# Side-chain changes in a minibinder against a DUF6883 protein

The target was a DUF6883 domain-containing protein from Planctomycetota, possibly a single domain of it.

Target sequence: MPIPDAERAVVDDAKVRDYLLNLGHPDGGSKAIWFHSLGYTRDDWHYLAADLLAIAMNCDGFDTETTRFGVKYKASGSVGRPNHYPGLVRTVWIVEDNDPPRLVTAYPDDKQ

Starting minibinder, 90 residues: DEEEIKQHEEYLSKVLKLFPYLNPGSQRHIALVIEDYANSKFRGVLKKQLKKLDLKTLKMMEKFLKKDPKFKNGLKVVREAIKEVEEEEQ

Backbone model:
């Protein structure tokens, strides 16, 4: 089951380019290292943006968390560029009021 | 090599089919993918995958891509795909 309203989902350019793929980001640098190992680069950030949207549209179920800011939806999927081994990513989306789902973050889905 | 081409085919198949269902902001991400492949050695792979889409989707892509000259090379490949699909359906 896809994330509700997944076709309306928003992946902000700055979230991908300046956070998830930014090796120098104080909070996101380790995530950026991981995504680079999957073949994503900051200059080609649109590939990761497209892959994250694909997870929202095609995921097989999701977890929810109600917060004071809205409902978070958490879904996982496989991502990776050609000629790289794929990785399992966990995506977090937030829905505030009647707004579209908006990407909050993404990170390796490997808690073992 | 042949495995690399298959991986690009699988990637494009995944993302191109999202286009008609997405909002315009998200369609822009797919448009950037199309342009990047149009400027690469995988231009032929792009056209092959575009030709697997229905004509309605291809025409939606064309309309979107022609709005911004940064998509000029992707637009050209989409138009080639449209022409070839129309010829094959005669």
């Amino acid at each position: 089951m896809p994330i509700p309203d997944a076709e309306r989902a928003v992946v902000d350019d700055a979230k991908v380019r300046d956070y998830l793929l930014n090796l120098g980001h104080p909070d996101g640098g380790s995530k950026a290292i991981w995504f680079h190992s999957l073949g994503y680069t900051r200059d080609d950030w649109h590939y990761l943006a497209a892959d994250l949207l694909a997870i929202a549209m095609n995921c097989d179920g999701f977890d929810t968390e109600t917060t004071r800011f809205g409902v978070k939806y958490k879904a996982s999927g496989s991502v990776g560029r050609p000629n790289h081994y794929p990785g399992l990513v966990r995506t977090v989306w937030i829905v505030e009021d009647n707004d579209p789902p908006r990407l909050v973050t993404a990170y390796p889905d490997d808690k073992q | 090599d042949e495995e690399e081409i298959k991986q690009h085919e699988e990637y494009l198949s995944k993302v191109l089919k999202l286009f008609p269902y997405l909002n315009p902001g998200s369609q822009r991400h797919i448009a950037l993918v199309i342009e990047d492949y149009a400027n690469s050695k995988f231009r032929g792979v792009l056209k092959k995958q575009l030709k697997k889409l229905d004509l309605k989707t291809l025409k939606m892509m064309e309309k979107f891509l022609k709005k911004d000259p940064k998509f000029k090379n992707g637009l050209k490949v989409v138009r080639e795909a449209i022409k070839e699909v129309e010829e094959e359906e005669q």

The target site comprised a helix running from Trp45 to Asn58, the Glu7–Val11 segment and the Gly80–Asn83 loop. The binder met it with two helices and their connecting loop. Each mutant was made from the best design so far, called the template, and compared with it. All structures were computed, and each effect reflects a predicted rating of the interface rather than a measurement.

## 1. Asp36→Lys

Asp36, in binder helix 2, lay against target Tyr47 and hydrogen-bonded to it. The change to Lys is expected to reduce affinity. The mutant could not be placed reliably on the target, but a longer, oppositely charged side chain may have been unable to keep that bond.

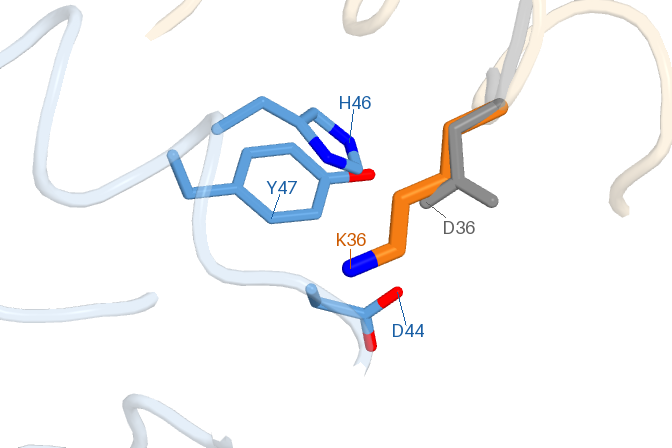
Asp36→Lys overlaid on the template's pose, with the old side chain gray, the new one orange, and target Asp44, His46 and Tyr47 blue. The close-ups each come from a single predicted structure, whose polar contacts are dashed; the text counts only contacts that most of the models share.

## 2. Val33→Arg

Arg replaced Val33 of binder helix 2, which rested on target His46 and Tyr47. Reduced affinity is expected. No dependable binding arrangement emerged, perhaps because a long, charged residue fitted poorly against these rings.

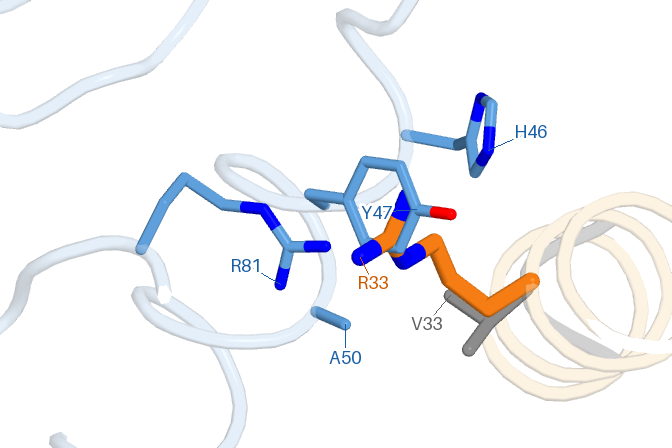
Val33→Arg overlaid on the template's pose, near target His46, Tyr47 and Arg81.

## 3. Gly25→Gln

Gly25, in binder helix 2, had no consistent contact with the target. Gln here is expected to enhance affinity greatly, and this mutant became the template. The new side chain only grazed target Val10, Val11 and Asp12, too little to explain the gain. Replacing flexible Gly may have steadied the helix.

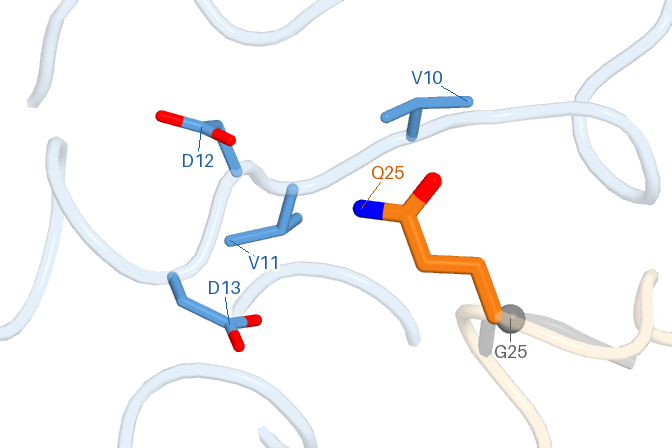
Gly25→Gln beside target Val10, Val11 and Asp12.

## 4. Leu18→Ala

Leu18 of binder helix 1, which covered target Ala54 and Met57, was shortened to Ala. This is expected to reduce affinity sharply. The mutant's placement was uncertain, plausibly because a methyl group could not cover this hydrophobic patch.

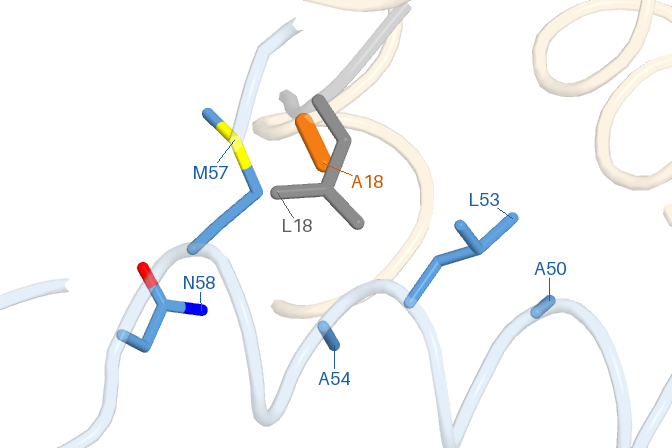
Leu18→Ala facing target Leu53, Ala54 and Met57.

## 5. Gln25→Ala

Binder Gln25, lightly touching target Val10, Val11 and Asp12, became Ala. The change is expected to reduce affinity, so Gln stayed. Ala made no lasting target contact. Since Ala favors helices, helix stability alone seemed insufficient to explain Gln's advantage, and side-chain reach probably mattered too.

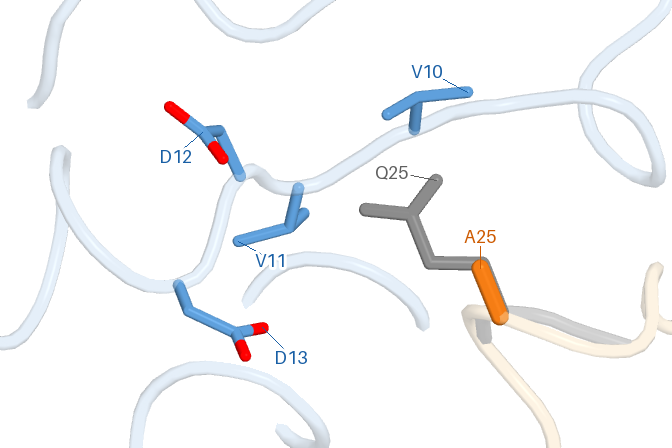
Gln25→Ala alongside target Val10 through Asp13.

## 6. Tyr11→Trp

Tyr11, in binder helix 1, contacted target Tyr47 and Asp51 and hydrogen-bonded to the Tyr47 backbone. Trp is expected to enhance affinity substantially and was carried forward. It lay across target Tyr47, Ala50 and Asp51 and bonded to Asp51 instead. The larger indole probably covered more of the target helix while still supplying a hydrogen-bond donor.

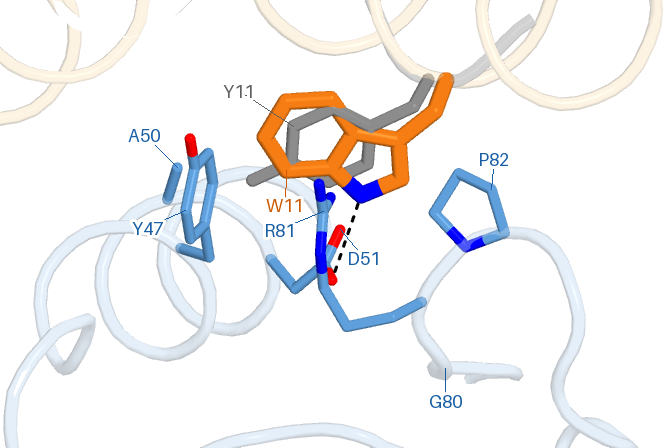
Tyr11→Trp with target Tyr47, Ala50 and Asp51.

## 7. Gln7→Tyr

Gln7 of binder helix 1 sat against target Pro82 and hydrogen-bonded to the Asn83 backbone. With Tyr in its place, a large reduction in affinity is expected. Tyr contacted target Arg81 and Pro82 and bonded to the Gly80 backbone. However, binder Glu4 lost contact with target Asn83, and binder Asn23 and Tyr37 each lost a hydrogen bond, to target Glu7 and Arg81 respectively. The ring may have disturbed the wider fit.

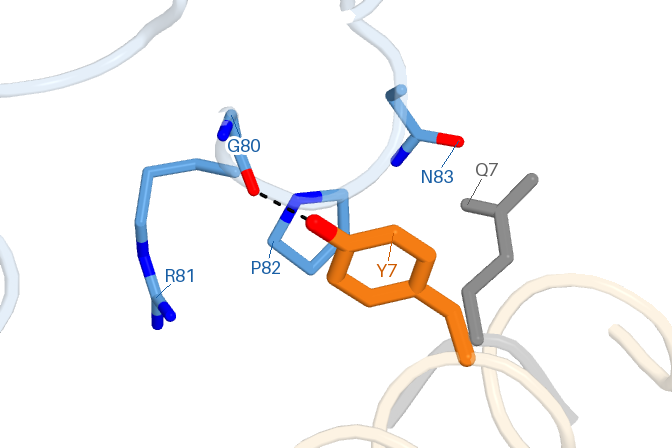
Gln7→Tyr beside target Gly80 through Asn83.

## 8. His29→Val

Val replaced His29 of binder helix 2, which touched target Trp45 and Ala49 and hydrogen-bonded to the Val11 backbone. The change is expected to enhance affinity and entered the template. Val nestled against target His46, Ala49, Ala50 and Leu53. Binder Leu32 gained contact with target Trp45, while binder Asp36 met target His46 and no longer lay near the like-charged Asp44. Compact hydrophobic packing apparently outweighed the lost bond.

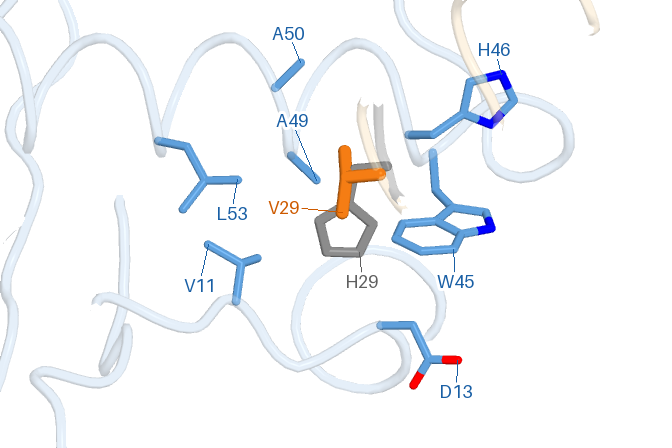
His29→Val among target Val11, Trp45, His46, Ala49, Ala50 and Leu53.

## 9. Ser26→Phe

Ser26, in binder helix 2, hydrogen-bonded to the backbone of target Ala9 and touched Leu53. Changing it to Phe is expected to reduce affinity markedly. Phe contacted target Ala9, Val10, Val11 and Leu53, but the Ser bond disappeared, as did those from the binder's Asn23 side chain to the target backbone. Binder Asp36 also neared target Asp44 again. The rigid ring may have crowded this corner.

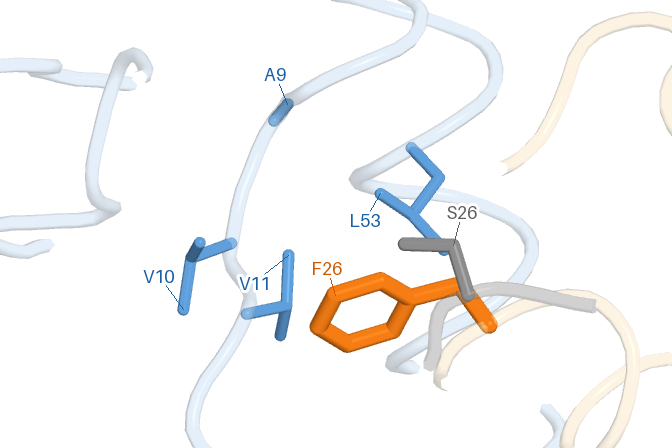
Ser26→Phe with target Ala9, Val10, Val11 and Leu53.

## 10. Leu32→Asp

Leu32 of binder helix 2, which leaned on target Trp45 and His46, became Asp. This is expected to reduce affinity. Only its His46 contact survived, and binder Asp36 stopped packing against that target residue. A short carboxylate was probably a poor cover for the aromatic surface.

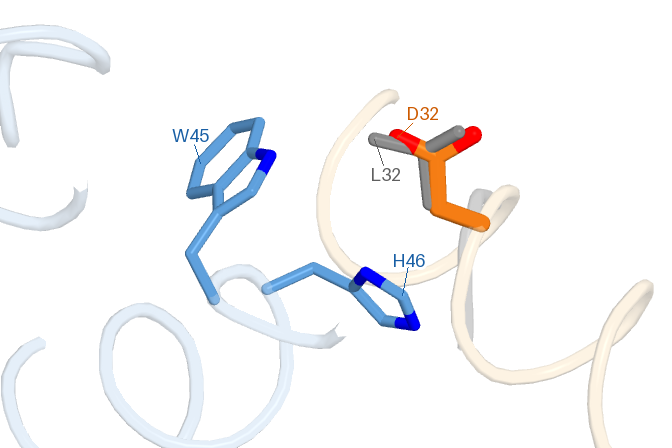
Leu32→Asp facing target Trp45 and His46.

## 11. Ser26→Met

Met replaced binder Ser26, which bonded to the target's Ala9 backbone and touched Leu53. Little difference in affinity is expected, and Ser was retained. Met reached target Val10, Val11 and Leu53, nearby packing shifted, and binder Asn23 lost its bonds to target Glu7. The Ser hydrogen bond thus appeared dispensable, and flexible Met may have adapted where Phe could not.

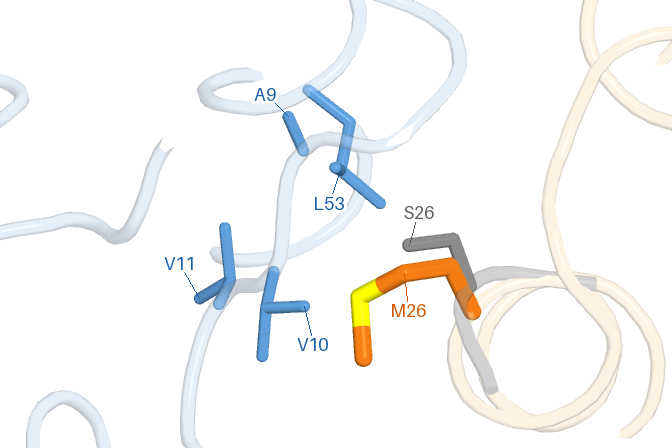
Ser26→Met near target Ala9, Val10, Val11 and Leu53.

## 12. Glu4→Asn

Glu4, in binder helix 1, touched target Asn83. Asn is expected to leave affinity essentially unchanged and was not adopted. It kept the same contact, suggesting that this peripheral position did not need a negative charge.

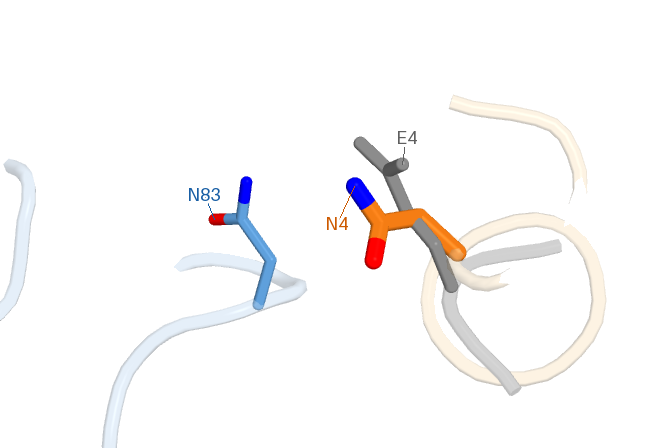
Glu4→Asn next to target Asn83.

## 13. Gln25→Tyr

Binder Gln25, by now resting on target Val10, was changed to Tyr. Similar affinity is expected, so the template stood. Tyr kept that contact and hydrogen-bonded to target Asp13, which also gained a salt bridge with binder Arg28. These extra polar contacts may have done little more than replace interactions with water.

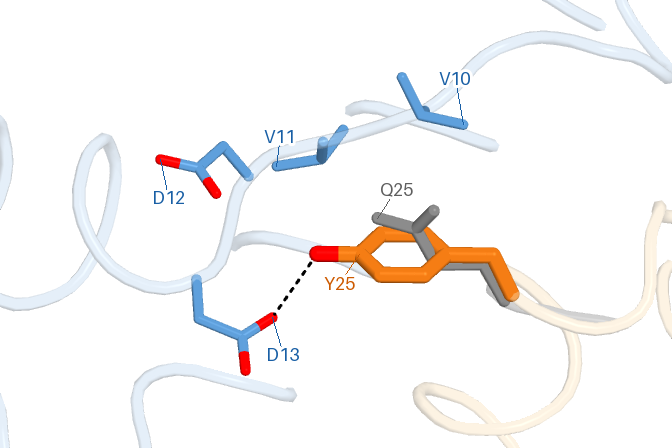
Gln25→Tyr alongside target Val10 through Asp13.

## 14. Leu18→Met

Met was substituted for binder Leu18, which lay over target Ala54 and Met57. Affinity is expected to hold about level, and Leu remained. Met preserved both contacts and added target Leu53, although binder Val29 and Asp36 each lost a packing contact. Taken with the Ala mutant, this suggested a need for hydrophobic bulk more than an exact shape.

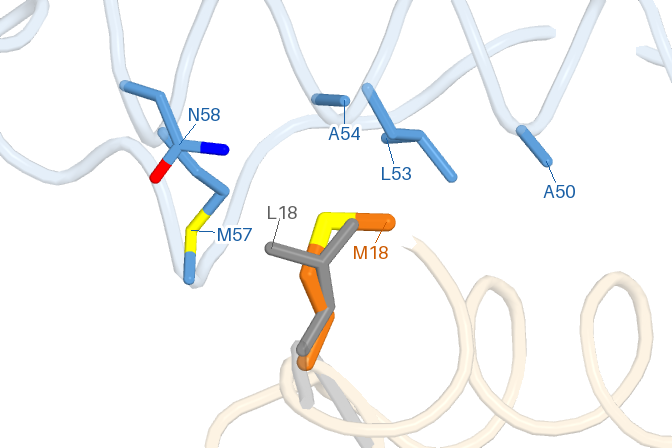
Leu18→Met facing target Leu53, Ala54 and Met57.

## 15. Asn23→Val

Asn23, in the binder loop, shared a backbone-to-backbone hydrogen bond with target Glu7, and its side chain bonded to the backbone of Glu7, Arg8 and Ala9. Val is expected to have no appreciable effect on affinity and was not kept. It preserved the main-chain bond and rested on target Arg8. The side-chain bonds therefore seemed replaceable, making their loss an unlikely sole explanation for the Ser26→Phe result.

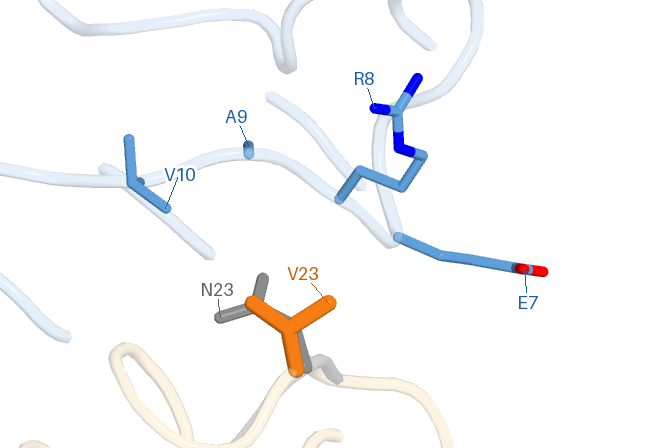
Asn23→Val beside target Glu7 through Val10.

## 16. Val29→Gly

Binder Val29, seated among target His46, Ala49, Ala50 and Leu53, became Gly. The change is expected to reduce affinity severely. Gly merely brushed target His46, and binder Asn23 and Ser26 lost hydrogen bonds to target Glu7 and Ala9 respectively. Removing the side chain probably left a cavity and loosened the helix.

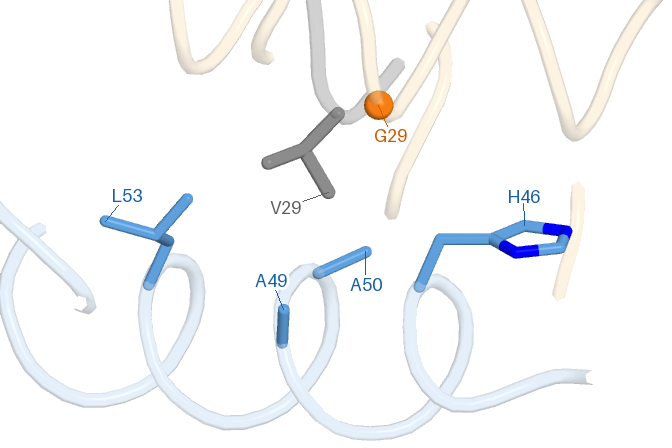
Val29→Gly among target His46, Ala49, Ala50 and Leu53.

## 17. Val15→Phe

Val15 of binder helix 1 rested on target Ala50. Greatly reduced affinity is expected from its change to Phe. The ring spread over target Ala50, Asp51 and Ala54, but binder Lys14 lost contact with target Ala54, and binder Asp36 lost its packing with target His46 and approached Asp44. Phe may have been too bulky for the space between the helices.

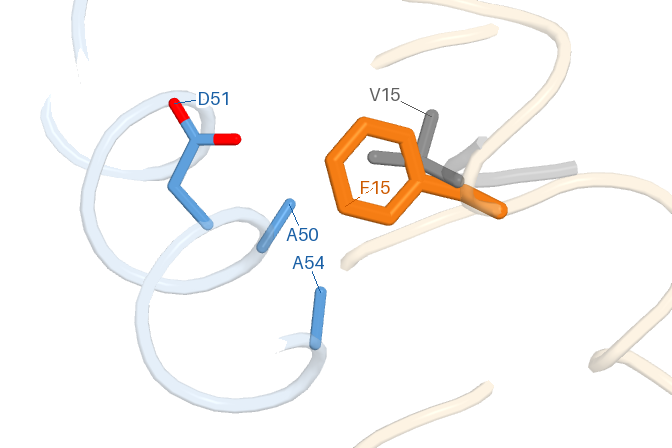
Val15→Phe with target Ala50, Asp51 and Ala54.

## The best design and the target's preferences

The best design was mutant 8, carrying Gly25→Gln, Tyr11→Trp and His29→Val. Together these changes are expected to enhance affinity greatly over the start.

Final sequence: DEEEIKQHEEWLSKVLKLFPYLNPQSQRVIALVIEDYANSKFRGVLKKQLKKLDLKTLKMMEKFLKKDPKFKNGLKVVREAIKEVEEEEQ

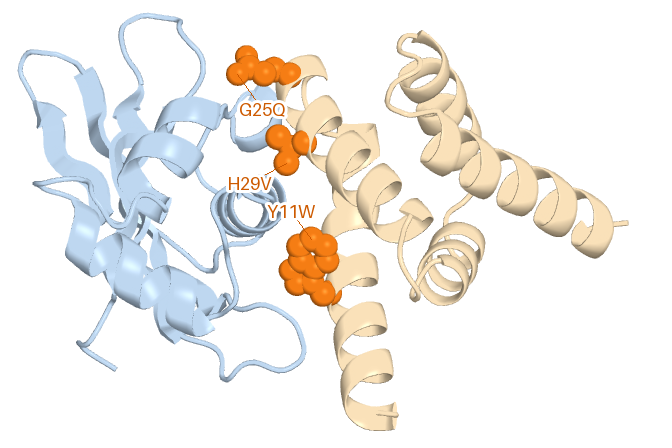
The final complex, with the target pale blue, the binder pale orange and the side chains that differ from the start as orange spheres.

The predictions favored a closely fitted hydrophobic face against the target helix. On the binder, this meant a broad Trp at position 11, compact Val at 15 and 29, Leu or Met at 18, and nonpolar Leu32 and Val33. Around that face they favored hydrogen-bonding Gln7 and Asp36, each compared with only one alternative, and a residue at 25 long enough to reach target Val10, such as Gln or Tyr. Binder positions 4, 23 and 26 tolerated Asn, Val and Met respectively.

The predictions disfavored stripping side-chain bulk from binder positions 18, 25 or 29, placing aromatic rings at 7, 15 or 26, introducing charge at 32 or 33, and reversing it at 36. Matching a side chain's size and chemistry to the available surface appeared to matter more than adding contacts.